The target, an Hpt domain-containing protein from Devosiaceae: MARSLEALFPAAYEAAARRRPIDLVHLAKQTLGDWALECEVMRMFDEVARTYFGRLEASTNSQELLVNLHALKGAASGVGAWGIVDMCKLAEHEVRQGDINPERIDDIAMTVEETRVFIAELLEDEPI

The starting binder, a nanobody: EVQLVESGGGLVQAGGSLRLSCVASGITDGLVIMAWYRQPPGNERDWVATIKVRSTDYADSVKGRFTVSRDNAKNTLYLQMNSLEPEDTATYYCWDGIREIWGQGTLVTVSS

The predicted pose of the binder on its target:
Amino acid sequence: MARSLEALFPAAYEAAARRRPIDLVHLAKQTLGDWALECEVMRMFDEVARTYFGRLEASTNSQELLVNLHALKGAASGVGAWGIVDMCKLAEHEVRQGDINPERIDDIAMTVEETRVFIAELLEDEPI
Amino acid sequence: EVQLVESGGGLVQAGGSLRLSCVASGITDGLVIMAWYRQPPGNERDWVATIKVRSTDYADSVKGRFTVSRDNAKNTLYLQMNSLEPEDTATYYCWDGIREIWGQGTLVTVSS
């Protein structure tokens, strides 16, 4: 059998990729395997994540919080940062119910930071 | 079902201090985004302070004199008011930014 692991065990392969801060398999597919483009997308996400999380932290009501959660979720989905996506989905649901767990925003902050560290380490030796 | 009840208002001399409390009942998770507003007699309700996820903001007129805090073990928001001035006389209201509800207010009167 001369197929890739992705083709033979797609669910397990996707599960392993989803455990990293960024699903590099997803990103490679979106950029057609162009590593320079993947790096640029990750650098852009690093800046966008900082900005959008800053807006989320600055929210003063439920509507602002929902708008900013949606924005962060959208950016994260684009680069395959599924941990951020999943937490934003949970937070959005909780806010709509009026019962958001105070620790939820801290969880998002930690996941965003882990993702930003992952990007920084991955790109440490890459030329700009 | 969810209610905010302010307390701790009263009469105080200029230069004095007062601590307001806002107890939230009927919630299960706790306080995340909360604010204090005040309505001086005959005026509109003015923003005083907001406590957010990781930071606090204050109106310029109270910065350095007022401190907002929360205790999620008690679902209570606090406003510590120091160096009170007659211009601080108002009904103070608690506001929950997630549930978008107001308390009924507590009156603070600062005499000279």

The site lay around two target loops, S59 to N61 and G98 to N101, and their flanking helices. Residues are numbered sequentially along each chain, not by an antibody scheme. All structures and binding outcomes here were computed rather than measured. Each variant was made from the running best, initially the starting nanobody, and compared with it.

The first variant was D29R+I33F, both in CDR1. Binder D29 lay against target D99, I100 and N101, and binder I33 against target S59 and T60. Following these mutations, the predicted complex was far less stable. No reliable pose emerged to show which was responsible.

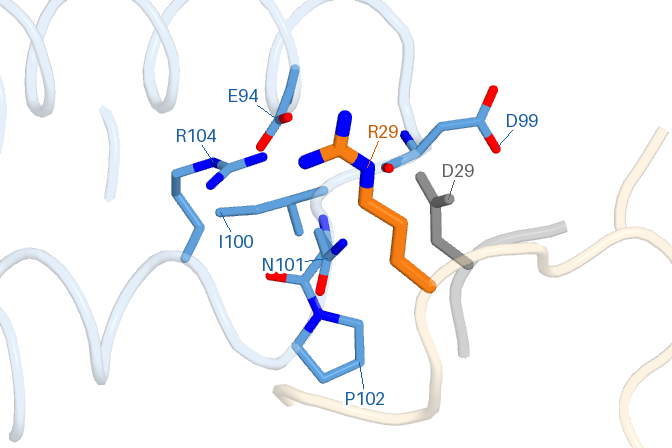
D29R overlaid on the earlier pose near target D99, I100 and N101, with the old side chain gray, the new one orange and target residues blue. These views use one predicted model apiece and draw its polar contacts as dashes; the text goes by what most predictions agree on, which may be fewer bonds.

D29V removed the binder's negative charge beside target D99. This pushed predicted binding sharply downward and left the pose uncertain. Relieving the repulsion with a small hydrophobic residue was apparently not enough.

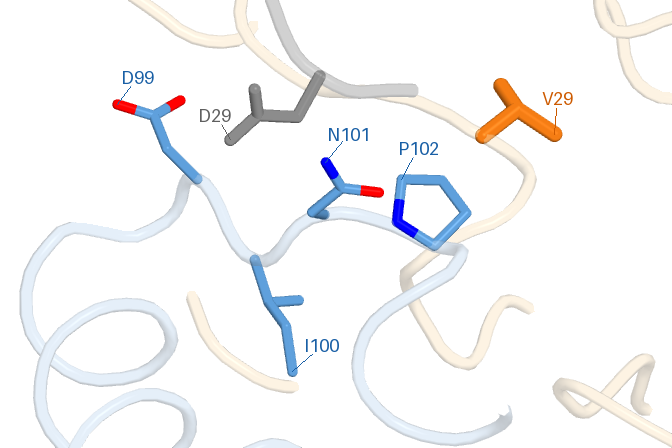
D29V overlaid on the earlier pose, with target D99 through P102.

D29R+I98L paired a charge reversal beside target D99 with a change to CDR3's I98, which touched target G98 and I100. The modelled grip neither tightened nor loosened appreciably, so the starting design stayed. Binder R29 formed a salt bridge with target E94, and binder L98 additionally reached target V95, for no net benefit.

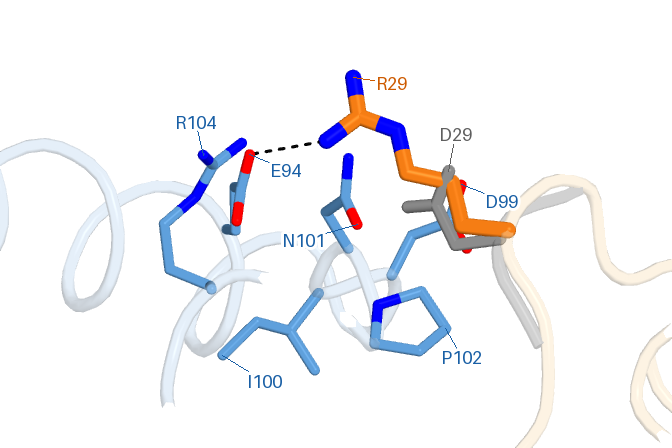
D29R with target E94, D99, I100 and R104.

R54M+W95Y replaced CDR2's R54, salt-bridged to target E57 and D106, and CDR3's W95, which rested on target N61. The computed complex became much less stable, with no dependable pose. Losing the salt bridges was a plausible cause, although neither mutation was tried alone.

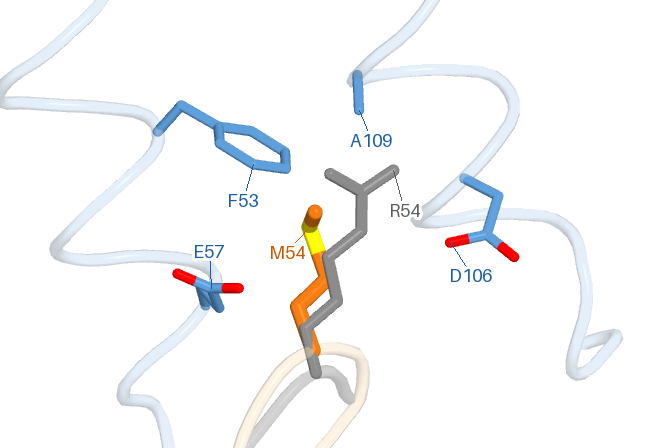
R54M with target F53, E57, D106 and A109.

Next came D29R alone, again replacing the aspartate beside target D99. It pushed predicted binding strongly upward and became the running best. Binder R29 kept the old packing, formed a salt bridge with target E94 and made a backbone hydrogen bond to target D99. A long, positive side chain probably suited this acidic patch, despite target R104 nearby. In hindsight, I98L had cancelled this gain, and I33F had more than erased it.

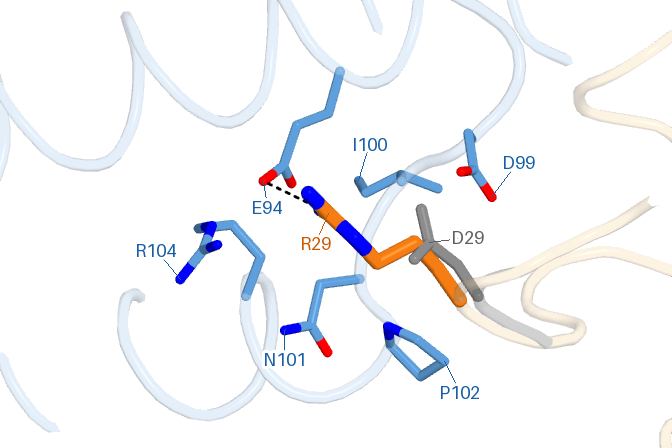
D29R among target E94, D99, I100, N101 and R104.

With R29 carried forward, G97D changed a CDR3 glycine whose backbone hydrogen-bonded to that of target S62. The predicted grip loosened greatly. The pose was unresolved, but a side chain may have crowded this close approach or disfavored the loop's shape.

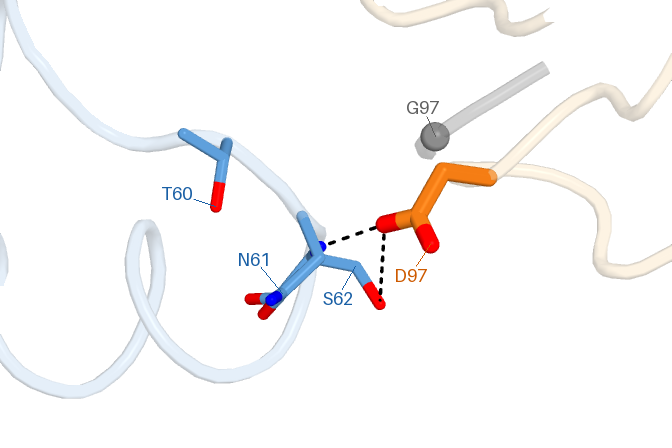
G97D with target T60, N61 and S62.

G30S altered a CDR1 glycine that only grazed target I100 and P102. Following the mutation, the modelled complex was less stable. The serine settled against target P102, while binder R29 lost contact with target I100, suggesting that the added side chain had shifted the loop.

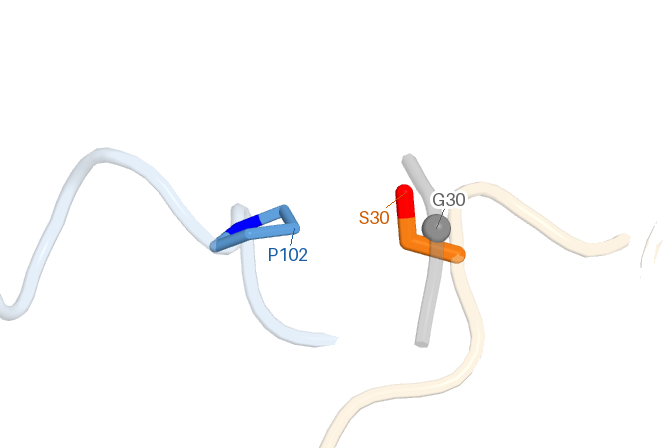
G30S beside target P102.

V53R put a charge where CDR2's valine had touched target I105. Predicted binding fell steeply. The arginine formed salt bridges with target E57 and D106, but binder I33, K52 and R54 lost their packing against target S59, A58 and E57, respectively. The new charge pairs seemed to come at the expense of the surrounding fit.

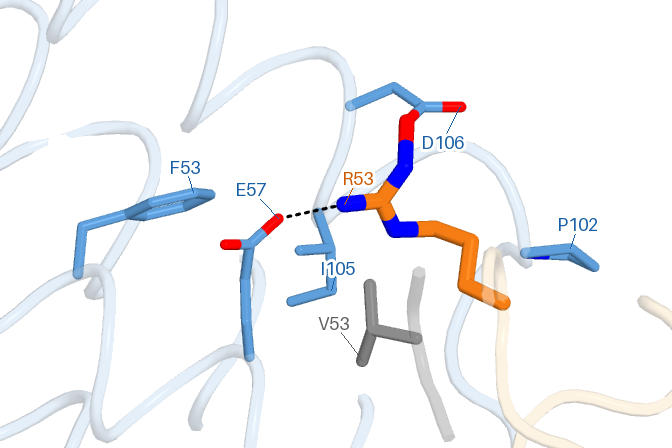
V53R with target E57, I105 and D106.

I33F+G97D changed the binder residues facing target S59, T60 and S62. The computed grip loosened. The nanobody adopted a different pose, with its F33 on target P21, E114, V117 and F118 and its D97 on target R20. The move suggested that the pair fitted the original site poorly.

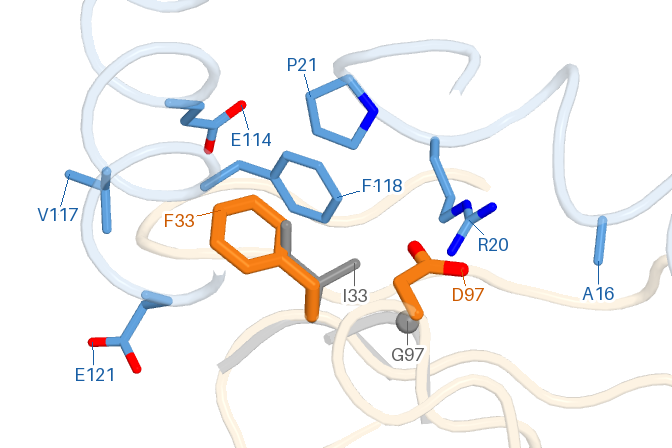
I33F+G97D near target R20, P21, V117 and F118, with the old binder overlaid on the new pose.

I33M swapped the branched side chain on target S59 and T60 for a longer, flexible one. The predicted complex was far less stable. Methionine kept those contacts and added target N61, while binder K52 traded packing on target A58 for a hydrogen bond to the backbone of target E57. These modest shifts did not explain so large a loss.

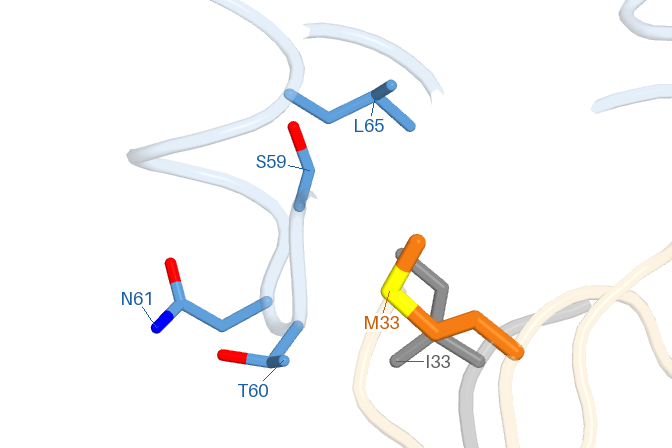
I33M with target S59, T60, N61 and L65.

I33F+V53I enlarged both the binder residue on target S59 and T60 and the one on target I105. Together they drove expected binding far downward, and no convincing pose was found. Suspicion fell on phenylalanine, given its earlier cost alongside R29.

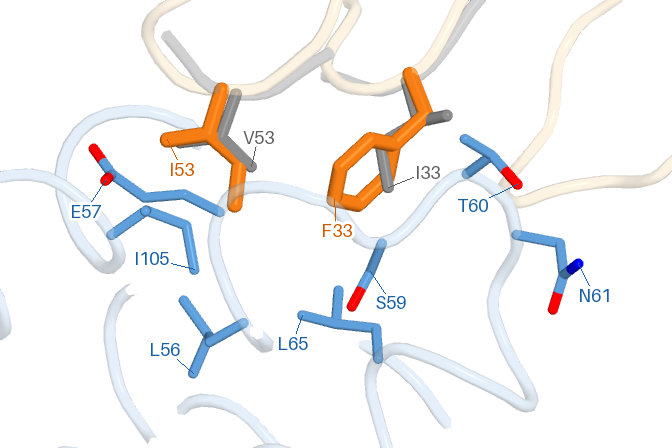
I33F+V53I with target L56, S59, T60 and I105.

G97D+R99K changed the binder glycine at target S62 along with binder R99, which in the running best hydrogen-bonded to target G98 and formed a salt bridge with target D99. The modelled grip slackened severely, leaving no trustworthy pose. G97D had done the same alone, so this revealed little about lysine.

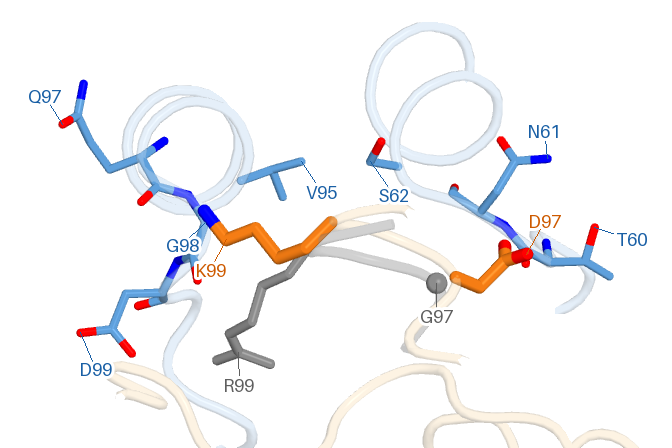
G97D+R99K overlaid on the earlier pose, with target S62, G98 and D99.

I33F+I98L replaced the binder isoleucines on both target loops, one touching S59 and T60, the other G98 and I100. The computed complex was much less stable and its arrangement unclear. That agreed with the earlier cost of each mutation in the presence of R29.

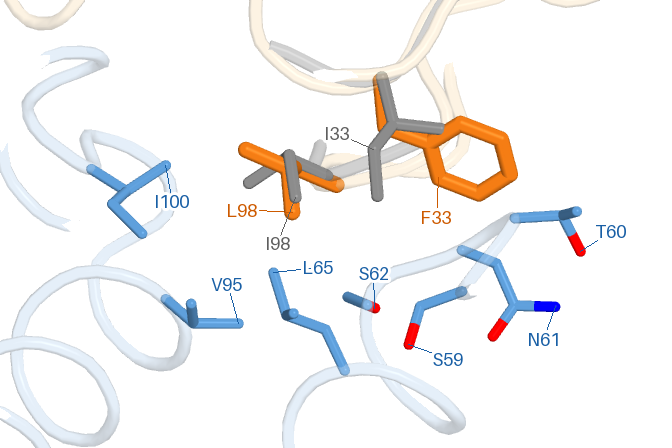
I33F+I98L overlaid on the earlier pose, with target S59, T60, V95 and I100.

V53I+R99K made conservative changes to the binder residues facing target I105 and target G98 and D99. The pair pushed predicted binding upward and became the running best. Binder I53 reached target L56 and E57 as well as I105, while binder K99 kept the salt bridge but released target G98. Elsewhere, binder I33 gained target N61, binder I98 gained target S62, and binder R29 no longer sat close to target R104. Fuller hydrophobic packing may have helped, but neither mutation could be credited alone.

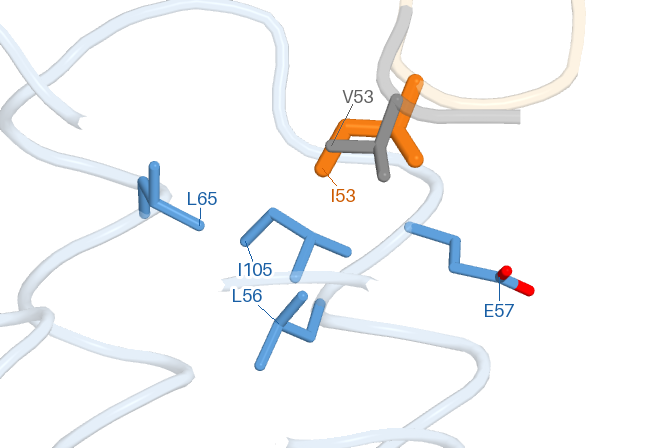
V53I with target L56, E57, L65 and I105.

On that background, L31V+I98H changed a CDR1 leucine that brushed target P102 and the CDR3 isoleucine on target S62, G98 and I100. The predicted grip loosened drastically. In an altered pose, binder V31 had no lasting contact and binder H98 made a backbone hydrogen bond to target K89. The more polar histidine may have been a poor match for target I100, though its effect was not isolated.

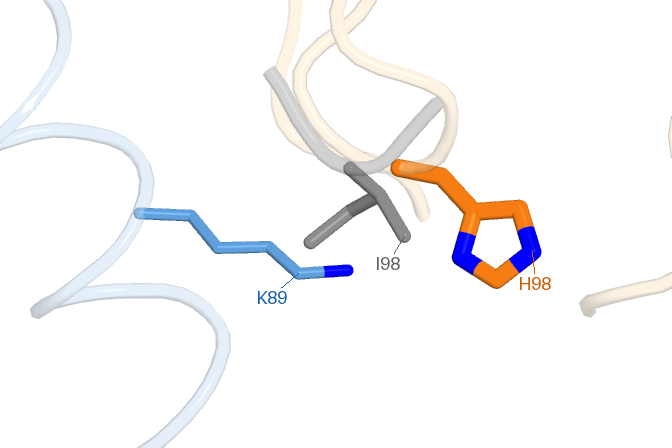
I98H near target K89, with the old binder overlaid on the new pose.

I33G+T50L removed the binder side chain spanning target S59 to N61 and enlarged a CDR2 threonine that touched target T60. Afterward the modelled complex was far less stable, with no clear pose. Lost packing, added bulk or both could have been responsible.

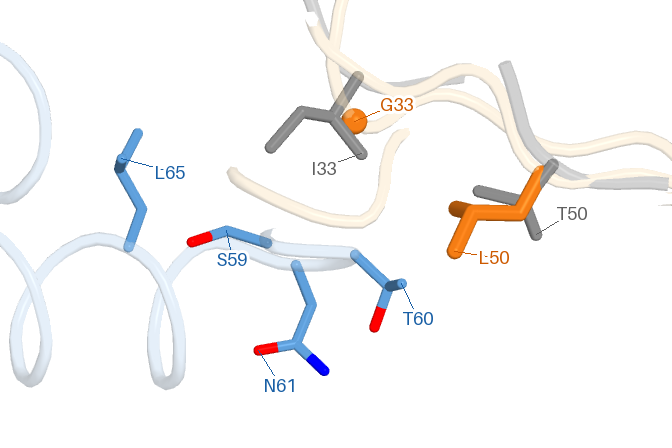
I33G+T50L overlaid on the earlier pose, with target S59, T60 and N61.

L31G removed the binder side chain that lightly touched target P102. Expected binding dropped sharply. The glycine made no persistent contact, and although binder K99 picked up target G98, binder R29 lost target I100 and binder K52 lost target T60. Leucine probably mattered by supporting the shape of CDR1.

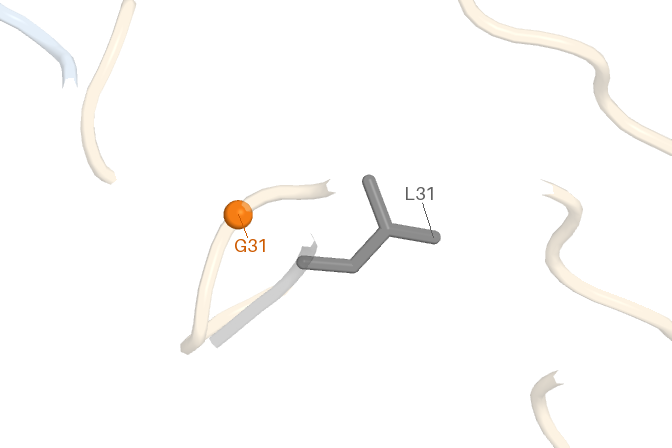
L31G, with no target residue near enough to be drawn.

The best design overall was D29R+V53I+R99K, with a confidently modelled interface and far better predicted binding than the start.

Its sequence: EVQLVESGGGLVQAGGSLRLSCVASGITRGLVIMAWYRQPPGNERDWVATIKIRSTDYADSVKGRFTVSRDNAKNTLYLQMNSLEPEDTATYYCWDGIKEIWGQGTLVTVSS

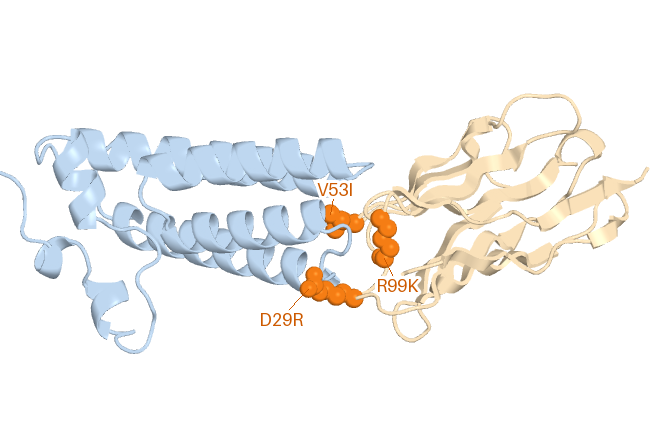
The final complex, with the target pale blue, the binder pale orange and the side chains of D29R+V53I+R99K as orange spheres.

Against this target, the predictions favored positive side chains facing its acidic residues. The clearest case was binder R29, which in the final model packed along target D99 to N101 and hydrogen-bonded to D99, although its earlier salt bridge to target E94 was no longer evident. Binder K99 paired with target D99, and binder R54 with target E57.

For packing, the predictions favored isoleucine at binder position 33 against target S59 to N61, at 98 against target I100 and, at least alongside K99, at 53 against target L56 and I105. They also favored glycine at binder positions 30 and 97, the latter bonding to the backbone of target S62, and leucine at 31 despite its minimal contact. Binder V32, T50, K52 and W95 supplied further packing, and binder T28 and E100 added hydrogen bonds, though none of these was tested alone.

The binder changes the predictions argued against were valine at 29, phenylalanine or methionine at 33, arginine at 53, leucine at 98, and the loop mutations G30S, L31G and G97D. Several of these added contacts, even salt bridges, yet lowered predicted binding, so a new contact was best judged together with what happened to its neighbors.